The target is a PIN domain-containing protein.

Target sequence: MKLTLKVETADTAYEVVTNLYVIILWERKYKRKASDMAAGIGVEDLAFMAYEASKLNKIVVPADFDSFVKGLTNIEVVDTEAVNPT

Starting nanobody sequence: DVQLVESGGGLVQPGGSLRLSCAASGRTSSIKSMGWFRQAPGKEREFVVAISWDGTTYDAVSLEGRFTISRDNAKNTVYLQINSLRPEDTAVYYCASSSRRGFPGANIFDAVDYWGQGTLVTVSS

Predicted structure:
């Protein structure tokens, strides 16, 4: 499963796609299972996955997560057709 | 216009440390961040670390925290401390400046306003 996340800050807007590694990092940090996302996913969950995905895509983000979060103006899930387009 | 001058490059042994400096001159009031990129032989130029004037630091996760940036508050100068040097750190290191915080955007090179000439770091085994 891949999530496409749209990240907005005061300075820019861009999209990043999660991969299995980012999801595993999220599971480790928050002690949650990926299968439980359907029960609810918070803004912090999206921000963390976007943060880690941004780093993997060589997008320059602050060195710590809190600084990244402080700079966010919006974050949202954008559906991706890459897995099974209709 | 802004001029960026790097210094401190040279030959170093694996496991050693090196400190690079970059001094900005000219119309420096427009600078909101400065940082370091590097280009190894046969490779693309890559981001290393940066600092914005609001104090936020940025680093490339692949460098495992061995690269630390700092700023001299009284001078438009930034420093790159490189620890635990490895042969793969051999590269030309470039200073960069931006009028934007942290080199934003999906293409970080578009945010660079000025580049320095580069300083060579060679890590020989």
């Amino acid at each position: 499963m891949k999530l496409t996340l749209k990240v907005e800050t005061a300075d820019t807007a861009y999209e990043v796609v999660t991969n299995l590694y980012v999801i595993i990092l999220w599971e480790r940090k928050y002690k949650r299972k990926a299968s439980d996302m359907a029960a609810g996913i918070g803004v912090e969950d999206l921000a963390f996955m976007a943060y880690e995905a941004s780093k993997l895509n060589k997008i320059v983000v602050p060195a710590d997560f809190d600084s990244f979060v402080k700079g966010l103006t919006n974050i949202e899930v954008v559906d991706t057709e890459a897995v099974n387009p209709t | 216009d802004v001029q960026l001058v790097e210094s401190g490059g040279g030959l170093v042994q694996p496991g050693g440390s090196l400190r690079l400096s970059c001094a900005a001159s000219g119309r420096t009031s427009s600078i909101k961040s400065m940082g370091w990129f590097r280009q190894a032989p046969g490779k693309e130029r890559e981001f290393v670390v940066a600092i914005s004037w609001d104090g936020t630091t940025y680093d490339a996760v692949s460098l495992e925290g061995r690269f630390t940036i700092s700023r001299d508050n009284a001078k438009n100068t930034v420093y790159l401390q490189i620890n635990s040097l490895r042969p793969e750190d051999t590269a030309v290191y470039y200073c960069a400046s931006s009028s934007r915080r942290g080199f934003p955007g999906a293409n970080i090179f578009d945010a660079v306003d000025y580049w320095g000439q580069g300083t060579l770091v060679t890590v020989s085994s």

Every verdict on binding is predicted from a model of the interface, so structures and outcomes alike are computed, not measured.

## Mutant 1: F103K

F103K ranks worse than the starting design, which remains the incumbent. Phe103, in the binder's CDR3, only grazes target Val60, and the lysine version cannot be placed reliably. Trading an aromatic ring for a charge may be costly beside a nonpolar residue, though so faint a contact explains little.

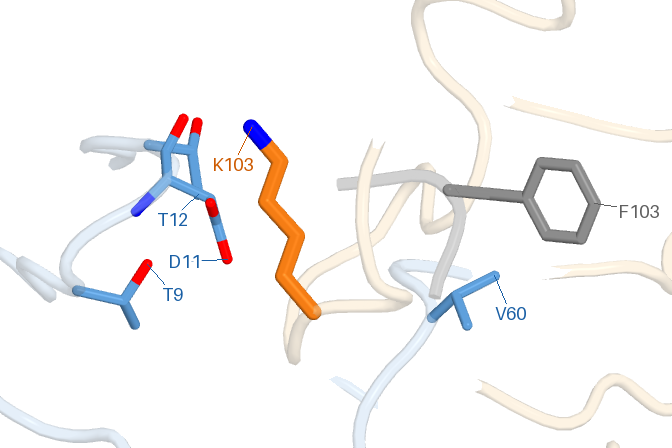
F103K overlaid on the incumbent's pose, with the old side chain gray, the new one orange, and target Thr9, Asp11, Thr12 and Val60 blue. These views use one predicted model apiece and draw its polar contacts as dashes; the description keeps to bonds found in a majority of the models.

## Mutant 2: Y58K/A106N

Y58K/A106N comes out far behind in the prediction and is dropped. In the incumbent, CDR2 Tyr58 lies against target Val60, Val61 and Pro62, while CDR3 Ala106 brushes target Tyr14 and Ile59. The mutant's pose is uncertain. Both changes bring polar groups to a largely hydrophobic surface, so either could be responsible.

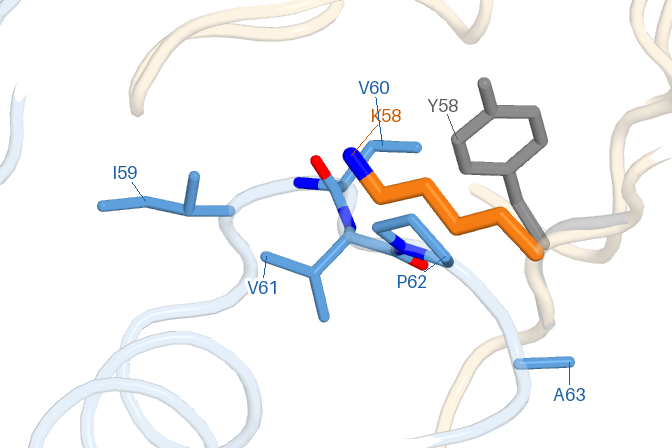
Y58K overlaid on the incumbent's pose, beside target residues Ile59 through Ala63.

## Mutant 3: T57G/Y58P

With T57G/Y58P, the design ranks far worse than the incumbent. CDR2 Thr57 normally makes a backbone-to-backbone hydrogen bond with target Ala63, next to the patch that binder Tyr58 covers. No dependable pose emerges for the mutant. Glycine and proline could distort this stretch of backbone, and the aromatic ring is lost too, but these effects cannot be separated.

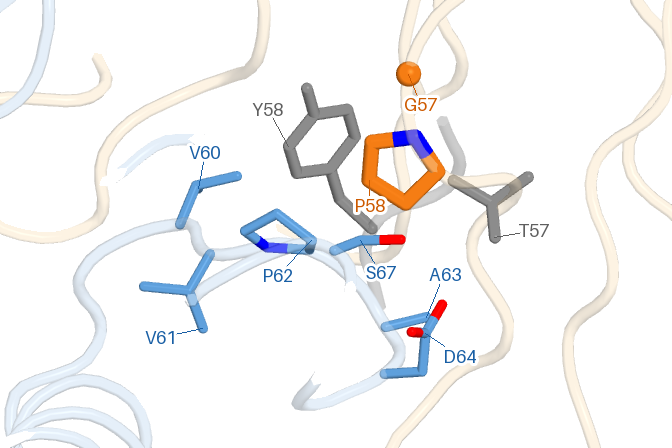
T57G/Y58P superimposed on the incumbent's pose, with target Val60 through Asp64 and Ser67.

## Mutant 4: T57R/G105P

The prediction puts T57R/G105P behind the incumbent. Arginine replaces the threonine whose backbone bonds to target Ala63, and proline replaces a CDR3 glycine in light contact with target Thr12 and Ile59. The new contacts are unresolved. A bulky charge in CDR2 or a stiffer CDR3 could each account for the loss.

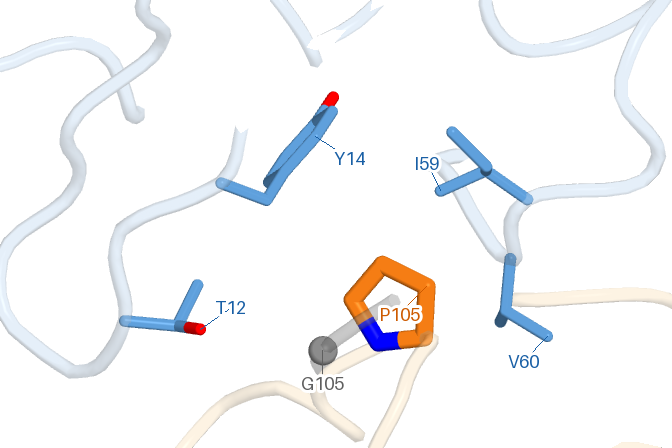
G105P with target Thr12, Tyr14, Ile59 and Val60.

## Mutant 5: T56S/Y58F

T56S/Y58F ranks worse, and neither change is kept. Binder Thr56 and Tyr58 both rest on target Pro62, with the tyrosine also covering Val60 and Val61. The mutant removes just a methyl and a hydroxyl, yet has no trustworthy placement. At least one of these small groups seems to matter, though the pair does not reveal which.

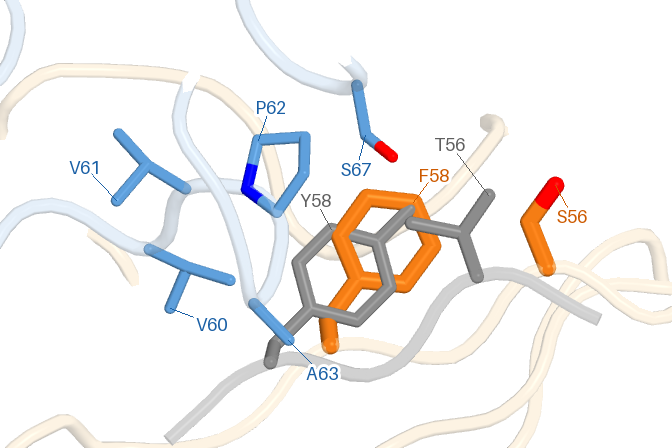
T56S/Y58F with target Val60 through Ala63 and Ser67.

## Mutant 6: D59K

D59K comes out about level with the incumbent and is not carried forward. CDR2 Asp59 skims target Val61 and Ala63, whereas the lysine settles against Ala63. Since reversing the charge makes so little difference, this position probably contributes little electrostatically.

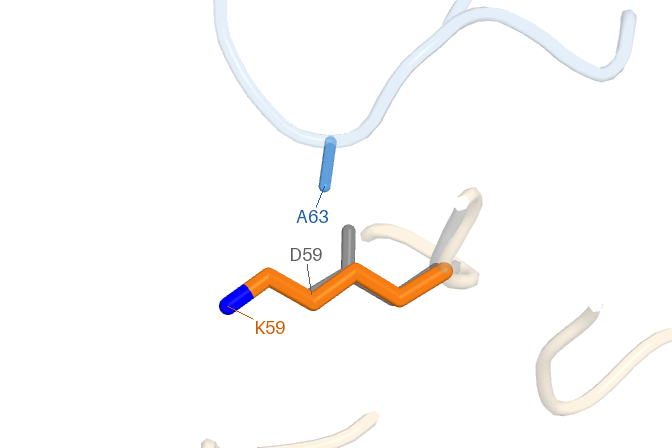
D59K beside target Ala63.

## Mutant 7: T56M

The ranking is essentially unchanged by T56M, so the incumbent keeps its threonine. Methionine preserves this CDR2 position's contact with target Pro62 and also reaches Ser67 in a target helix. There appears to be room for a longer side chain, but the extra contact brings no clear predicted benefit.

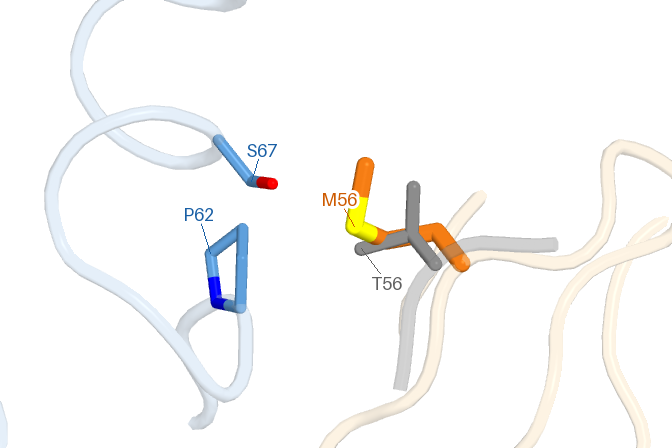
T56M with target Pro62 and Ser67.

## Mutant 8: T57D/G102Y

T57D/G102Y falls far behind in the prediction. The incumbent's Thr57 bonds through its backbone to target Ala63, and its CDR3 Gly102 hardly meets target Val60. The model cannot settle the mutant's position. The new negative charge may be unwelcome, or a large ring may not fit where glycine was; neither change is isolated.

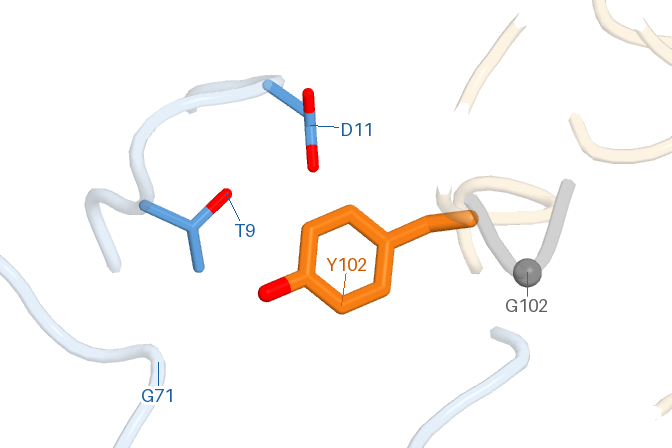
G102Y overlaid on the incumbent's pose, with target Thr9, Asp11 and Gly71.

## Mutant 9: F103H

F103H ranks worse than the incumbent. Histidine retains a flat ring at this CDR3 position but is smaller and more polar than phenylalanine. The original contact with target Val60 is marginal and the new pose is doubtful, so the result suggests only that a ring alone is not enough.

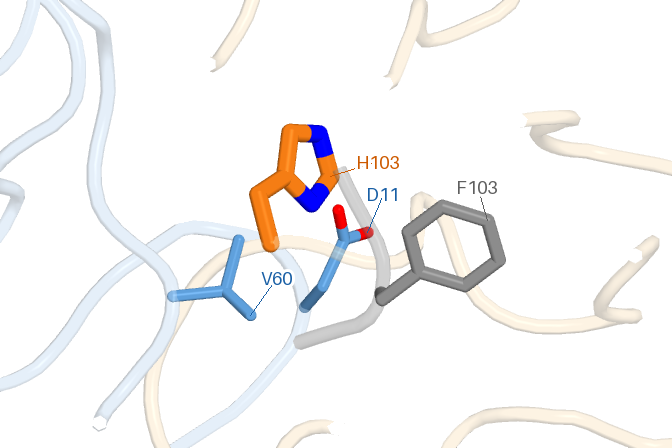
F103H with target Asp11 and Val60.

## Mutant 10: F103I

F103I comes out behind and is set aside. Isoleucine is hydrophobic, which should suit the neighborhood of target Val60, but the mutant lacks a reliable pose. Added polarity therefore cannot be the whole explanation for the losses at binder position 103. Shape may count as well.

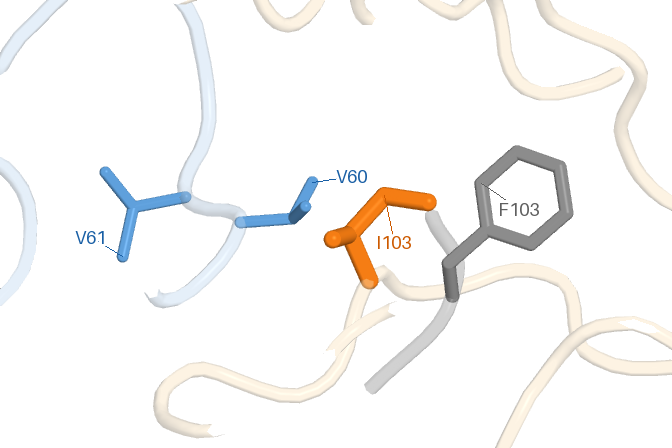
F103I superimposed on the incumbent's pose, near target Val60 and Val61.

## Mutant 11: F103V

With F103V, the binder ranks worse. Valine is short and branches close to the backbone, so it fills much less space than the phenylalanine that grazed target Val60. Its own contacts cannot be established, leaving the cause of the loss open.

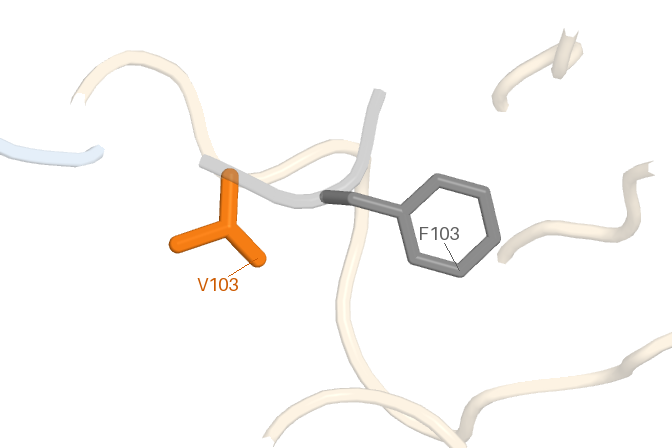
F103V, with no target residue near enough to be drawn.

## Mutant 12: F103W

The prediction places F103W behind the incumbent, so Phe103 stays. Tryptophan offers a larger aromatic surface but yields no convincing pose. Charged, polar, aliphatic and larger replacements have now all lost, which the slight contact with target Val60 does not explain. One possibility is that phenylalanine's particular shape supports the conformation of CDR3.

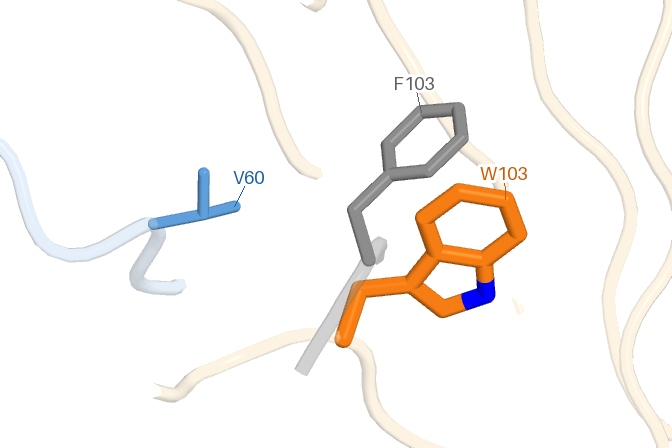
F103W beside target Val60.

## Mutant 13: Y58I

Y58I ranks far worse and is discarded. This single change isolates the CDR2 tyrosine that spans target Val60, Val61 and Pro62, and without it the binder's placement becomes uncertain. Hydrophobicity alone appears insufficient: a broad, flat side chain probably covers this target loop better than a compact, branched one, and the hydroxyl may also help.

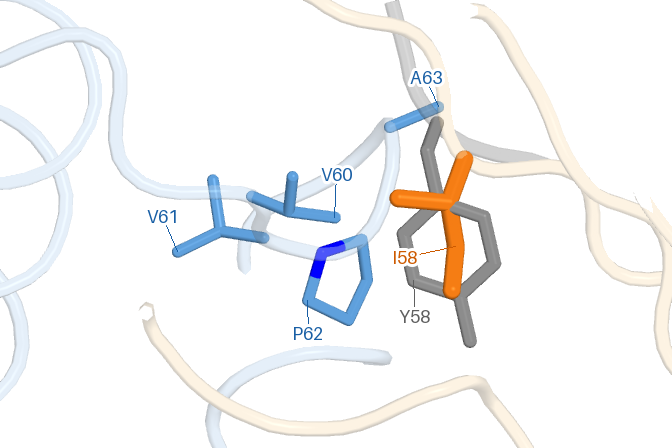
Y58I with target Val60, Val61, Pro62 and Ala63.

## Mutant 14: G105A

G105A comes out behind the incumbent. Binder Gly105 makes only glancing contact with target Thr12 and Ile59, and the alanine version has no well-defined pose. CDR3 may need glycine's small size or backbone freedom here, which would also fit the loss with T57R/G105P.

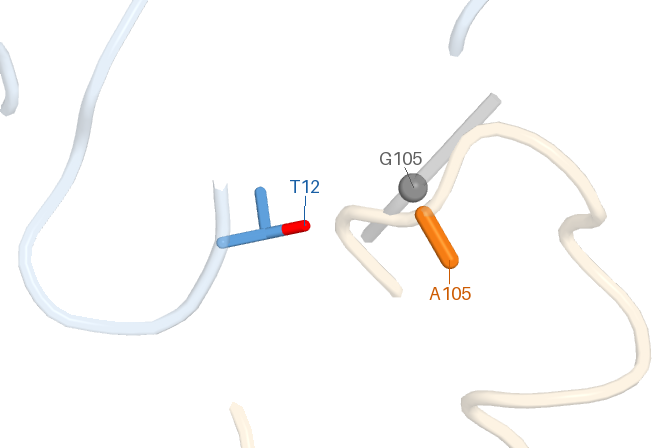
G105A beside target Thr12.

## Mutant 15: R100Y/F103P

R100Y/F103P ranks far worse, leaving the starting design as the incumbent. In CDR3, Arg100 just reaches target Asp11 and Phe103 just reaches target Val60; neither replacement can be located with confidence. Losing Phe103 is unfavorable in other mutants, and removing a positive charge near the target's aspartate may add to the cost, but each change's share is unknown.

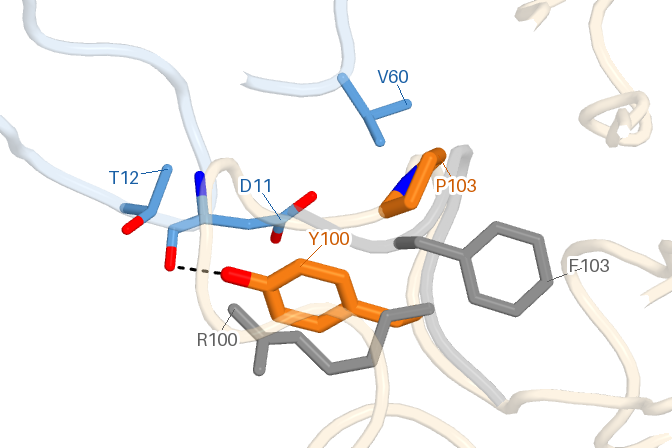
R100Y/F103P with target Asp11, Thr12 and Val60.

## Mutant 16: P104Q

P104Q comes out far ahead in the prediction and becomes the incumbent. CDR3 Pro104 sits against target Asp11 and Thr12. Glutamine instead hydrogen-bonds to Tyr14 on a target strand and nestles against target Val61, Pro62 and Phe68. Next door, binder Gly105 gains a backbone-to-backbone hydrogen bond with target Val60.

Removing proline's constraint plausibly lets CDR3 lie along the target loop. Glutamine suits the new site because its methylene groups can meet nonpolar residues while its amide makes the polar contact.

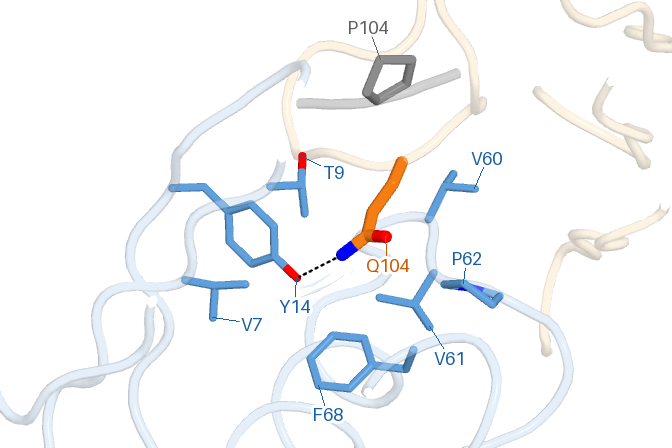
P104Q with target Val7, Thr9, Tyr14, Val60, Val61, Pro62 and Phe68.

## Mutant 17: T57I/A106P

Added to the P104Q incumbent, T57I/A106P ranks better, and both changes are kept. Binder Ile57 retains the backbone hydrogen bond with target Ala63, which does not require threonine's hydroxyl. Binder Pro106 presses against target Tyr14 and Ile59, where alanine only brushed them. That fuller nonpolar contact, perhaps with a stiffer CDR3, could explain the gain, but neither change is tested alone.

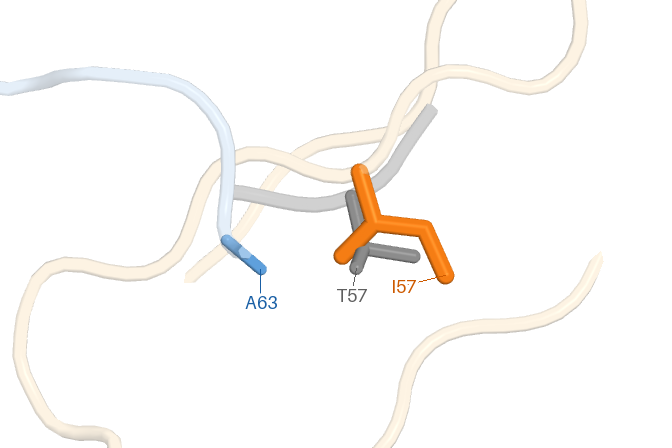
T57I beside target Ala63.

## What the predictions favor

The best design overall is T57I/P104Q/A106P. It ranks far better than the start, and its predicted interface is moderately confident.

Final sequence: DVQLVESGGGLVQPGGSLRLSCAASGRTSSIKSMGWFRQAPGKEREFVVAISWDGTIYDAVSLEGRFTISRDNAKNTVYLQINSLRPEDTAVYYCASSSRRGFQGPNIFDAVDYWGQGTLVTVSS

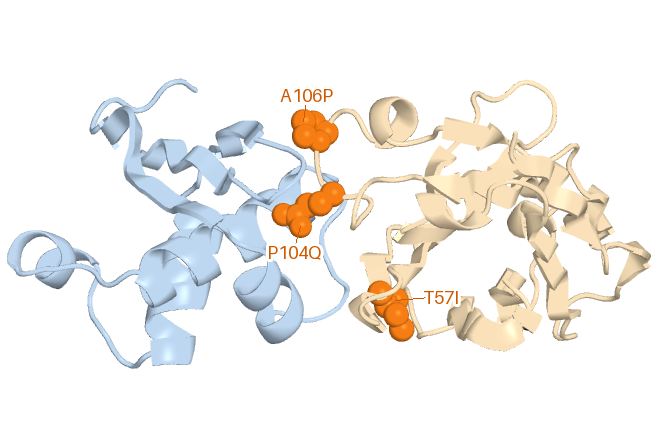
The final complex, with the target pale blue, the binder pale orange, and side chains that differ from the start as orange spheres.

The predictions favor a binder that grips the target loop from Ile59 to Ala63 with nonpolar packing and backbone hydrogen bonds. In CDR2, that means tyrosine at 58 across target Val60 to Pro62, threonine or methionine at 56 against Pro62, and the backbone of 57, as threonine or isoleucine, bonded to Ala63. Binder position 59 tolerates either charge. Framework Phe47 and CDR3 Ile108 also cover target Val60, though neither is varied.

In CDR3, the clearest predicted gain comes from glutamine at 104, which reaches target Tyr14 and Phe68. The favored design follows it with glycine at 105, bonded to the backbone of target Val60, and proline at 106 against target Tyr14 and Ile59. Binder Arg100 rests on target Asp11, and binder Arg101 makes a backbone hydrogen bond to the same residue.

Judged on the starting design, the changes to avoid are replacing Tyr58, adding a side chain at Gly105 and substituting Phe103, however little it seems to touch. Glycine or a charge at binder position 57 is also suspect, although each appears only alongside another change.